Mutational analysis of a minibinder against a DUF3775 domain

A phenylalanine projects from a helix of the target, a DUF3775 domain-containing protein from Burkholderiales, amid leucines, glycines and two oppositely charged side chains. A 68-residue minibinder is modelled against this surface. All structures and binding outcomes here are computed, and none has been checked by experiment.

Target sequence: MYFVKTPAGQQAFKERHADLSPRLRSAFLLFDGSRSLAQVLDSISALGVGKDDILALVTRGWLTAREAEGEGLEQSSAASEADAEVDAASTSRRYQKAYPMAVAITGGLGLKGFRLNLAVEAAMGYEQLAALAPRIRDAAGEKAYGPLHKALFGAEAP

Starting binder sequence: SPDDEAEAYFREALRVFRRERRRLRRAGLEGEIPRAARLILRVFRQQVEKLKTEKGRRLYRRLRRILQ

Structure prediction before any mutation:
């Protein structure tokens, strides 16, 4: 399921509406139609914004639901919801550990790493950061990338 | 030189901003442009501060004005 900004929502954002708090404004920006609700929730968990906050934006008419192409290609909702909640906590922990590592690695690459460092800084959650890993590996080399790979894809410590 | 490097970062930051601004406008996300600008400015500042040059500091102030 995807959500998109409405004209009313964009206007409320510009006006700094009292009910659109700074955290909600940050989350609101992620709804560009290219991300699923699960992807956005992963990204905003690091910001402390929950699904109740997103539902409030929908109720206010500032976001509206847009069906993904293929209308519900996802599997059973009940089982998927439980697995998604566990996966979200795991990906949030991995993101929090990996993010500063990725920033440090790409920030040390000089000008050739400027765009990549910017992309890492913009990554709002595990999925976005993990998608950058091949680029970070290519740019930084295997030795520098190794610890980041373990943080993103390695076994979790107890 | 450090000054030449600061100038290269400045030109790259402008290119990235103009490209990102165009993409956001095409996607109907014009409200995200100020956040993109702030992020680009932060990353630029972090890189040029390592160079420890007067030119880097001047270019940061100039970039901030341009990206407003």
């Amino acid at each position: 399921m995807y959500f998109v900004k409405t004209p009313a929502g964009q206007q409320a954002f510009k006006e700094r509406h009292a009910d659109l708090s700074p955290r909600l404004r940050s989350a609101f920006l992620l709804f560009d139609g290219s991300r699923s609700l699960a992807q956005v929730l992963d990204s905003i968990s690091a910001l402390g914004v929950g699904k109740d906050d997103i539902l409030a934006l929908v109720t206010r008419g500032w976001l509206t639901a847009r069906e993904a192409e293929g209308e519900g290609l996802e599997q059973s909702s009940a089982a998927s919801e439980a697995d998604a909640e566990v996966d979200a906590a795991s990906t949030s922990r991995r993101y929090q550990k990996a993010y500063p590592m990725a920033v440090a690695i790409t920030g040390g690459l000089g000008l050739k790493g400027f765009r990549l460092n910017l992309a890492v800084e913009a990554a709002m959650g595990y999925e976005q950061l993990a998608a950058l890993a091949p680029r970070i590996r290519d740019a930084a080399g295997e030795k520098a990338y190794g610890p980041l790979h373990k943080a993103l894809f390695g076994a979790e410590a107890p | 030189s450090p000054d030449d490097e600061a100038e290269a970062y400045f030109r790259e930051a402008l290119r990235v901003f103009r490209r990102e601004r165009r993409r956001l406008r095409r996607a109907g996300l014009e409200g995200e442009i100020p956040r993109a600008a702030r992020l680009i400015l932060r990353v630029f500042r972090q890189q040029v501060e390592k160079l420890k040059t007067e030119k880097g500091r001047r270019l940061y102030r100039r970039l901030r004005r341009i990206l407003q």

That phenylalanine, Phe114, meets Tyr9, Glu12 and Ala13 of binder helix 1 and Val43 of helix 2. Nearby, target Leu118 lies against binder Val16, Leu39, Ile40 and Val43. Binder Glu12 and Arg42 form salt bridges with target Arg115 and Glu121, respectively. Each trial mutates the parent, the best design so far, which is replaced only when a variant improves on it.

1. Judged against the parent, L39N+F44H+K50Q confers greatly diminished predicted binding. In the parent, Leu39 rests against target Leu118 and Ala122, Phe44 grazes target Phe114, and Lys50 hydrogen-bonds to the target backbone at Gly107. The variant cannot be placed reliably. Making two hydrophobic side chains polar is a plausible cause, although the three mutations cannot be separated.

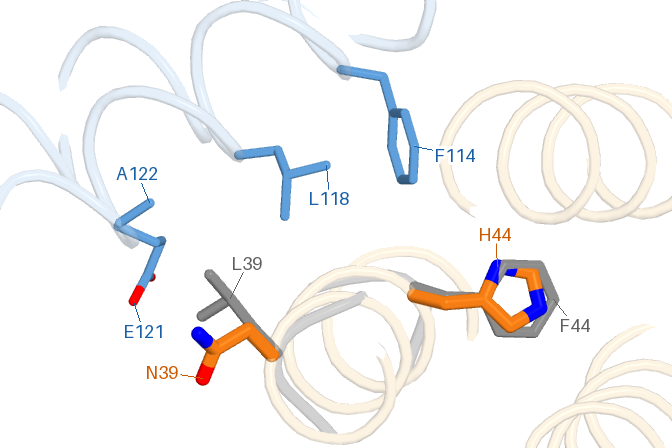
Binder L39N+F44H beside target Phe114, Leu118, Glu121 and Ala122, with old side chains gray, new ones orange and target residues blue. Only one of the repeated predictions is pictured each time, with dashes for its possible hydrogen bonds; a bond that most other predictions lack is treated as absent in the text.

2. For Y9M+L39A+V43T, predicted affinity falls far below the parent's. Binder Tyr9 ordinarily covers target Gly110, Leu111 and Phe114, while Leu39 and Val43 share target Leu118. Removing a ring, shortening a leucine and introducing a hydroxyl probably erodes the nonpolar face of both helices, and no dependable binding mode remains.

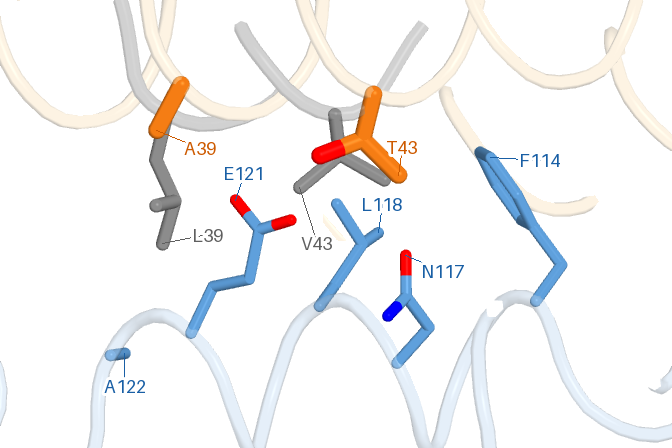
Binder L39A+V43T near target Phe114, Leu118, Glu121 and Ala122.

3. On G28T+L39K, the computed verdict is strongly unfavorable. Binder Gly28 lies in a loop with no lasting target contact, whereas Lys39 brings a charge to the position facing target Leu118 and Ala122. That mismatch may explain why no convincing complex forms, though the loop may also need the flexibility of glycine.

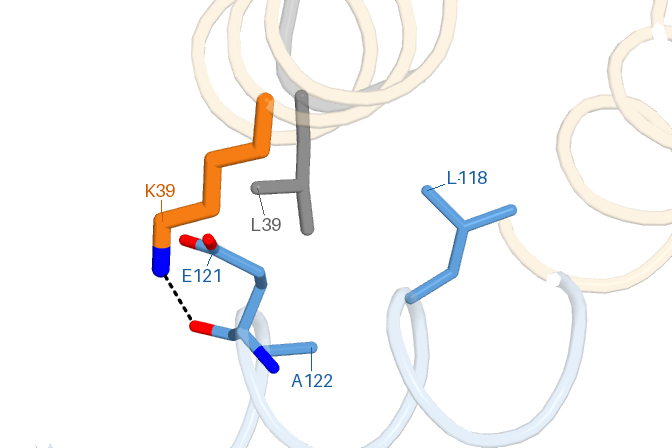
Binder L39K with target Leu118, Glu121 and Ala122.

4. Should A13L+R35A be made, recognition of the target is expected to deteriorate sharply. Ala13 of the parent sits directly against target Phe114, while Arg35 has no persistent partner. The variant has no well-defined placement, suggesting that leucine may not fit where a methyl group meets the ring.

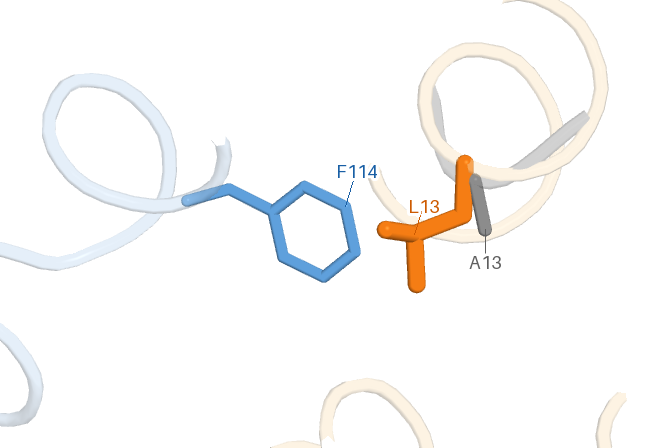
Binder A13L beside target Phe114.

5. Relative to the parent, E12A+R15L weakens predicted binding. Binder Glu12 lies along target Leu111 and Phe114 and pairs with Arg115; alanine keeps only the Phe114 contact, and the binder moves. Position 15 makes no regular contact in either form, so the lost salt bridge and packing are the likelier cause.

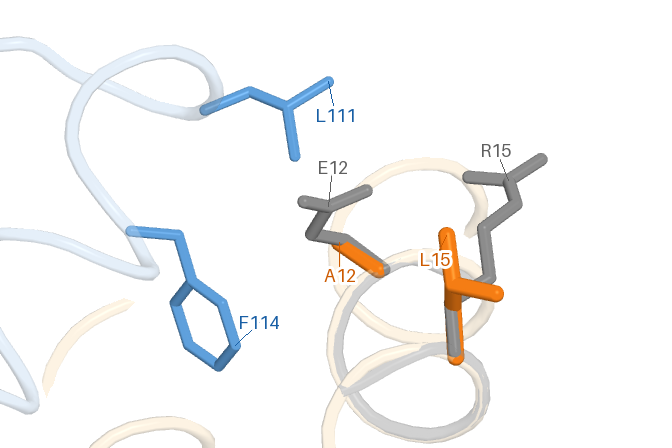
Binder E12A+R15L with target Leu111 and Phe114.

6. With L29E+K50E, modelled affinity is lower than the parent's. Binder loop residue 29 stays clear of the target, but Glu50 loses the hydrogen bond from lysine to target Gly107, and the binder shifts. A carboxylate cannot donate to a backbone carbonyl, which may account for the decline.

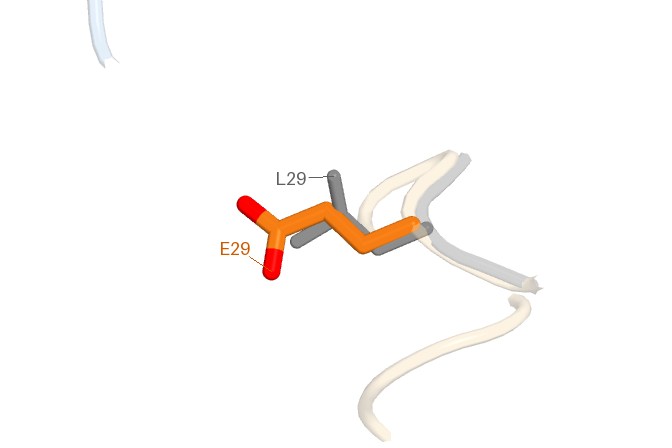
Binder L29E, with no target residue near enough to be drawn.

7. For A13L+L39F, the predicted verdict is heavily unfavorable. Both mutations enlarge binder residues that already touch the target, Ala13 at Phe114 and Leu39 at Leu118 and Ala122. No reliable complex emerges. Since both replacements are hydrophobic, crowding is a more plausible explanation than polarity.

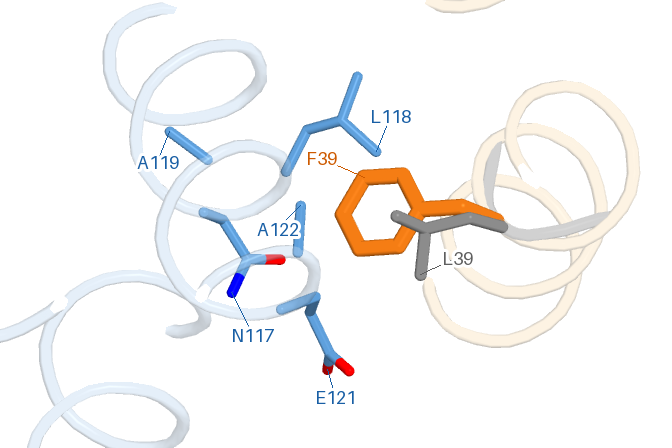
Binder L39F near target Asn117, Leu118, Glu121 and Ala122.

8. If A13V+I40M is introduced, recognition is predicted to deteriorate greatly. Binder residues 13 and 40 still meet target Phe114 and Leu118, respectively, and in the displaced complex Tyr9 even gains a hydrogen bond to the backbone of target Gly110. These contacts do not explain the loss, though the larger valine may prevent a close approach to the ring.

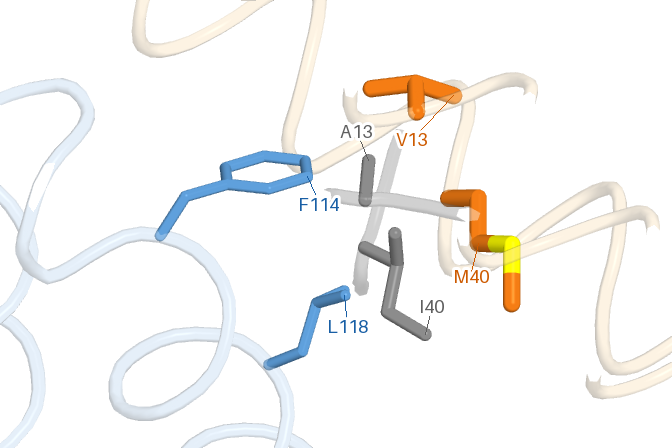
Binder A13V+I40M with target Phe114 and Leu118.

9. Compared with the parent, L29F+E32D confers essentially no change in predicted binding. Neither binder position previously holds a target contact. After a shift, Phe29 brushes target Leu24 and Asp32, in helix 2, forms a salt bridge with target Arg23. These additions outside the main site bring no evident benefit and are not carried forward.

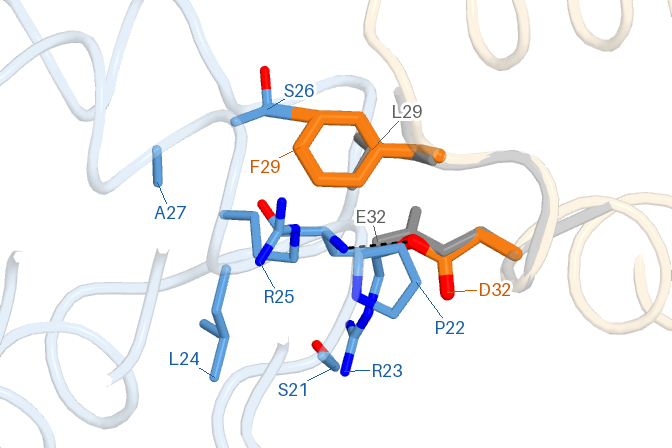
Binder L29F+E32D beside the target segment from Ser21 to Ala27, including Arg23 and Leu24.

10. For A8S+Y9V, computed affinity is far below that of the parent. Binder Ala8 only skims target Leu111, but Tyr9 spans target Gly110, Leu111 and Phe114 and hydrogen-bonds to the Leu111 backbone. The variant cannot be positioned with confidence, probably because valine is too short to cover the surface occupied by the ring.

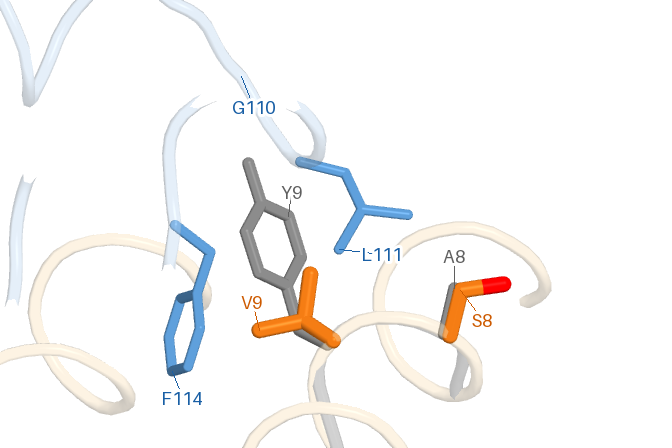
Binder A8S+Y9V with target Gly110, Leu111 and Phe114.

11. On L29N+Q46Y+Q47N, the modelled verdict is neutral. Binder Tyr46 settles against target Gly107, while the shorter Asn47 gives up the hydrogen bond to that glycine. As the binder shifts, Asn29 bonds to the backbone of target Lys5, and the backbones of binder Ala27, Gly28 and Gly31 bond to target Gln10, Lys5 and Asp32, respectively. Peripheral gains may merely offset the loss at Gly107, and the parent is kept.

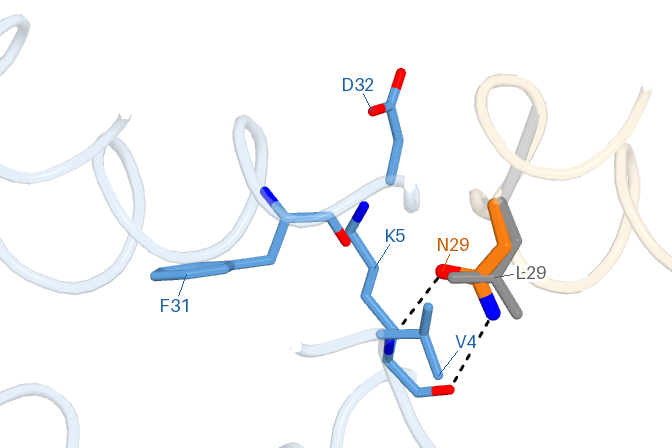
Binder L29N near target Val4, Lys5, Phe31 and Asp32.

12. Should Y9F+Q46K be made, recognition is expected to improve. Binder Phe9 keeps the ring contacts with target Gly110, Leu111 and Phe114, so the lost hydroxyl and its hydrogen bond appear dispensable. In the adjusted complex, Lys46 forms a salt bridge with target Glu121, which glutamine hardly reaches. This pairing is a plausible source of the gain, although neither mutation is tested alone. Both enter the parent.

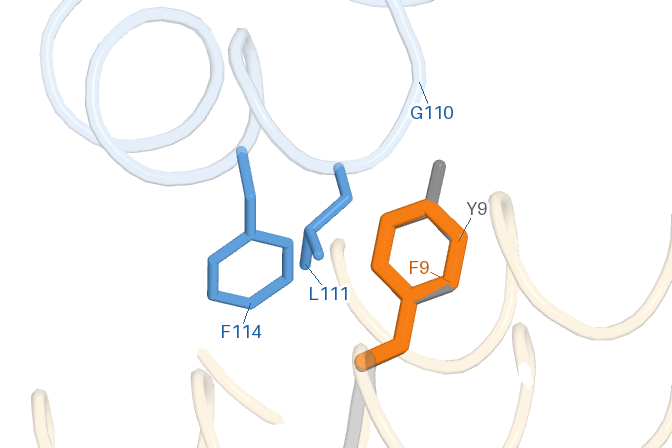
Binder Y9F with target Gly110, Leu111 and Phe114.

13. Judged against this new parent, E12S+L29F confers diminished predicted binding. Binder Ser12 retains target Phe114 but loses Leu111 and the Arg115 salt bridge, and residue 29 loses a glancing contact with target Arg60. The binder shifts, with Val16 gaining and Leu39 losing contact with target Leu118. The resemblance to trial 5 suggests that position 12 needs the length and charge of glutamate.

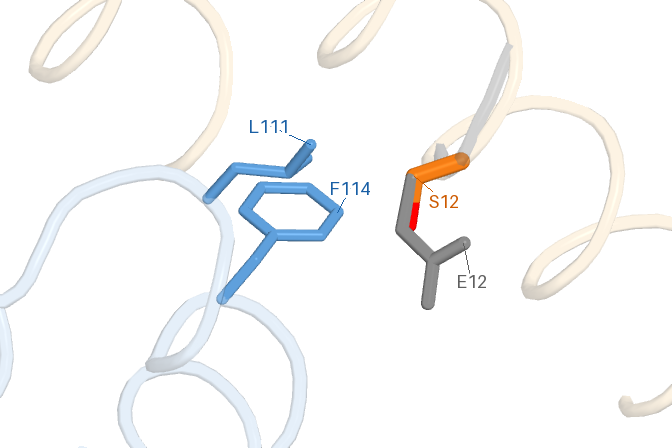
Binder E12S beside target Leu111 and Phe114.

14. With A13I+A27R, predicted affinity drops steeply from the parent's. Binder Ile13 still touches target Phe114, but the complex rearranges, and position 27 in helix 1 has no stable contact before or after. As with valine, added bulk at position 13 may preserve the contact while spoiling the surrounding fit.

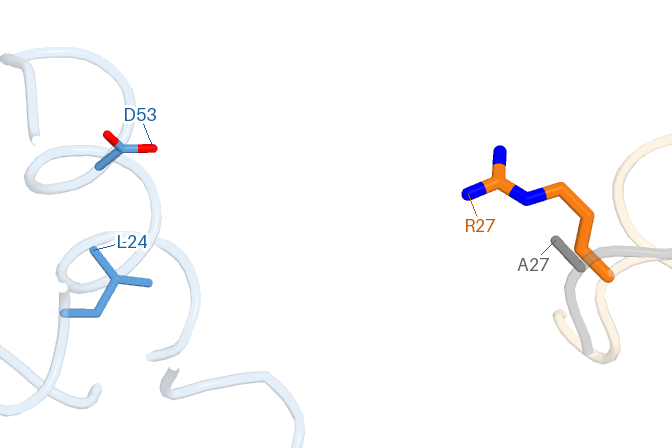
Binder A27R with target Leu24 and Asp53.

15. For P2N+R19E+E30P, the computed verdict is favorable. Arg19 in binder helix 1 lies near target Arg115, placing two positive charges together; glutamate forms a salt bridge there instead, and the binder repositions. Positions 2 and 30 have no sustained target contact, so the charge reversal is the most direct explanation, although effects on the binder's helices are possible. All three mutations are carried forward.

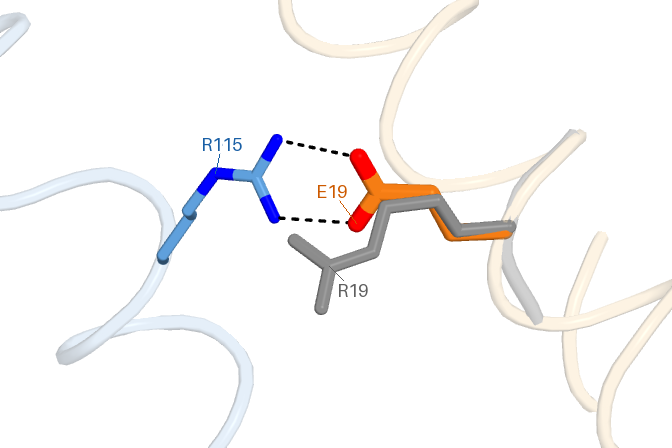
Binder R19E beside target Arg115.

16. If L39I+T53V is introduced, recognition is predicted to improve. Binder Leu39 touches target Leu118, Glu121 and Ala122, whereas Ile39 keeps only Ala122, and loop residue 53 remains off the interface. Elsewhere, binder Arg35 gains a hydrogen bond to the Ala122 backbone and lies against target Met124, Val43 reaches target Asn117, and Val16 loses target Phe114. The different branching of isoleucine may let its neighbors seat better, though a contribution from Val53 cannot be excluded. This variant becomes the parent.

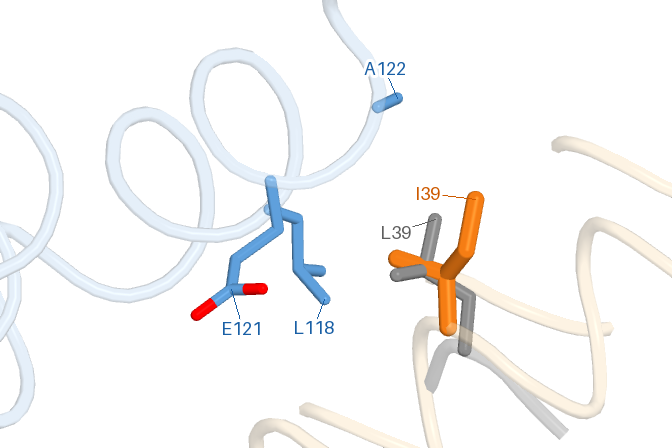
Binder L39I with target Leu118, Glu121 and Ala122.

17. Relative to the parent, A13L+F44L+K50I greatly weakens predicted binding. Binder Ala13 abuts target Phe114, Phe44 lightly touches the same ring, and Lys50 donates a hydrogen bond to target Gly107 that an isoleucine side chain cannot supply. No trustworthy arrangement is found, consistent with crowding at position 13, loss of that bond, or both. The parent stands.

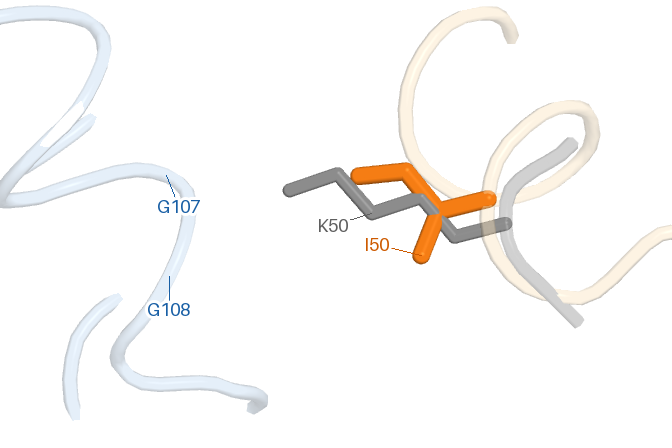
Binder K50I near target Gly107 and Gly108.

The best design is that of trial 16, which carries P2N+Y9F+R19E+E30P+L39I+Q46K+T53V. Its interface is modelled with confidence, and its predicted binding is far better than that of the starting design.

Final binder sequence: SNDDEAEAFFREALRVFREERRRLRRAGLPGEIPRAARIILRVFRKQVEKLKVEKGRRLYRRLRRILQ

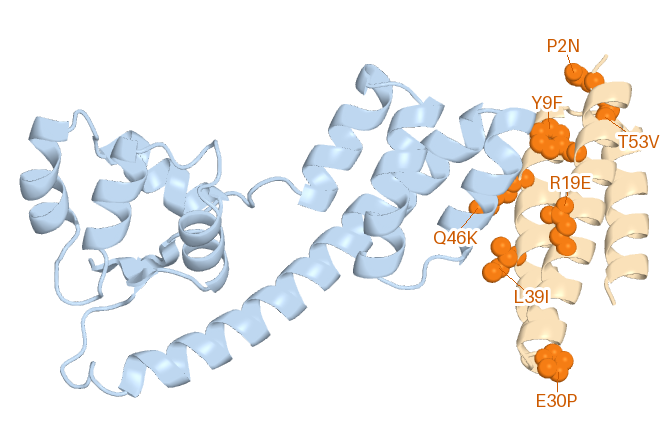
The final complex, with the target pale blue, the binder pale orange and side chains that differ from the start as orange spheres.

The predictions favor a closely fitted hydrophobic core around target Phe114 and Leu118. The binder supplies an aromatic ring at position 9, alanine at 13, and aliphatic side chains at 16, 40 and 43, with isoleucine at 39 against target Ala122. Around this core they favor complementary charges: Glu12 and Glu19 facing target Arg115, and Arg42 and Lys46 facing target Glu121. Long hydrogen-bond donors complete the interface, with Gln47 and Lys50 reaching the target backbone at Gly107 and Arg35 reaching it at Ala122.

The predictions disfavor variants that enlarge Ala13, remove the ring at 9, shorten Glu12, replace Lys50, or put a polar, very small or aromatic residue at 39. Each of these changes comes with other mutations, so the lessons are inferred from recurring patterns. Extra contacts around the binder's loop at position 29 bring no net predicted gain, whereas the favored designs keep the core compact and match the charges at its edge.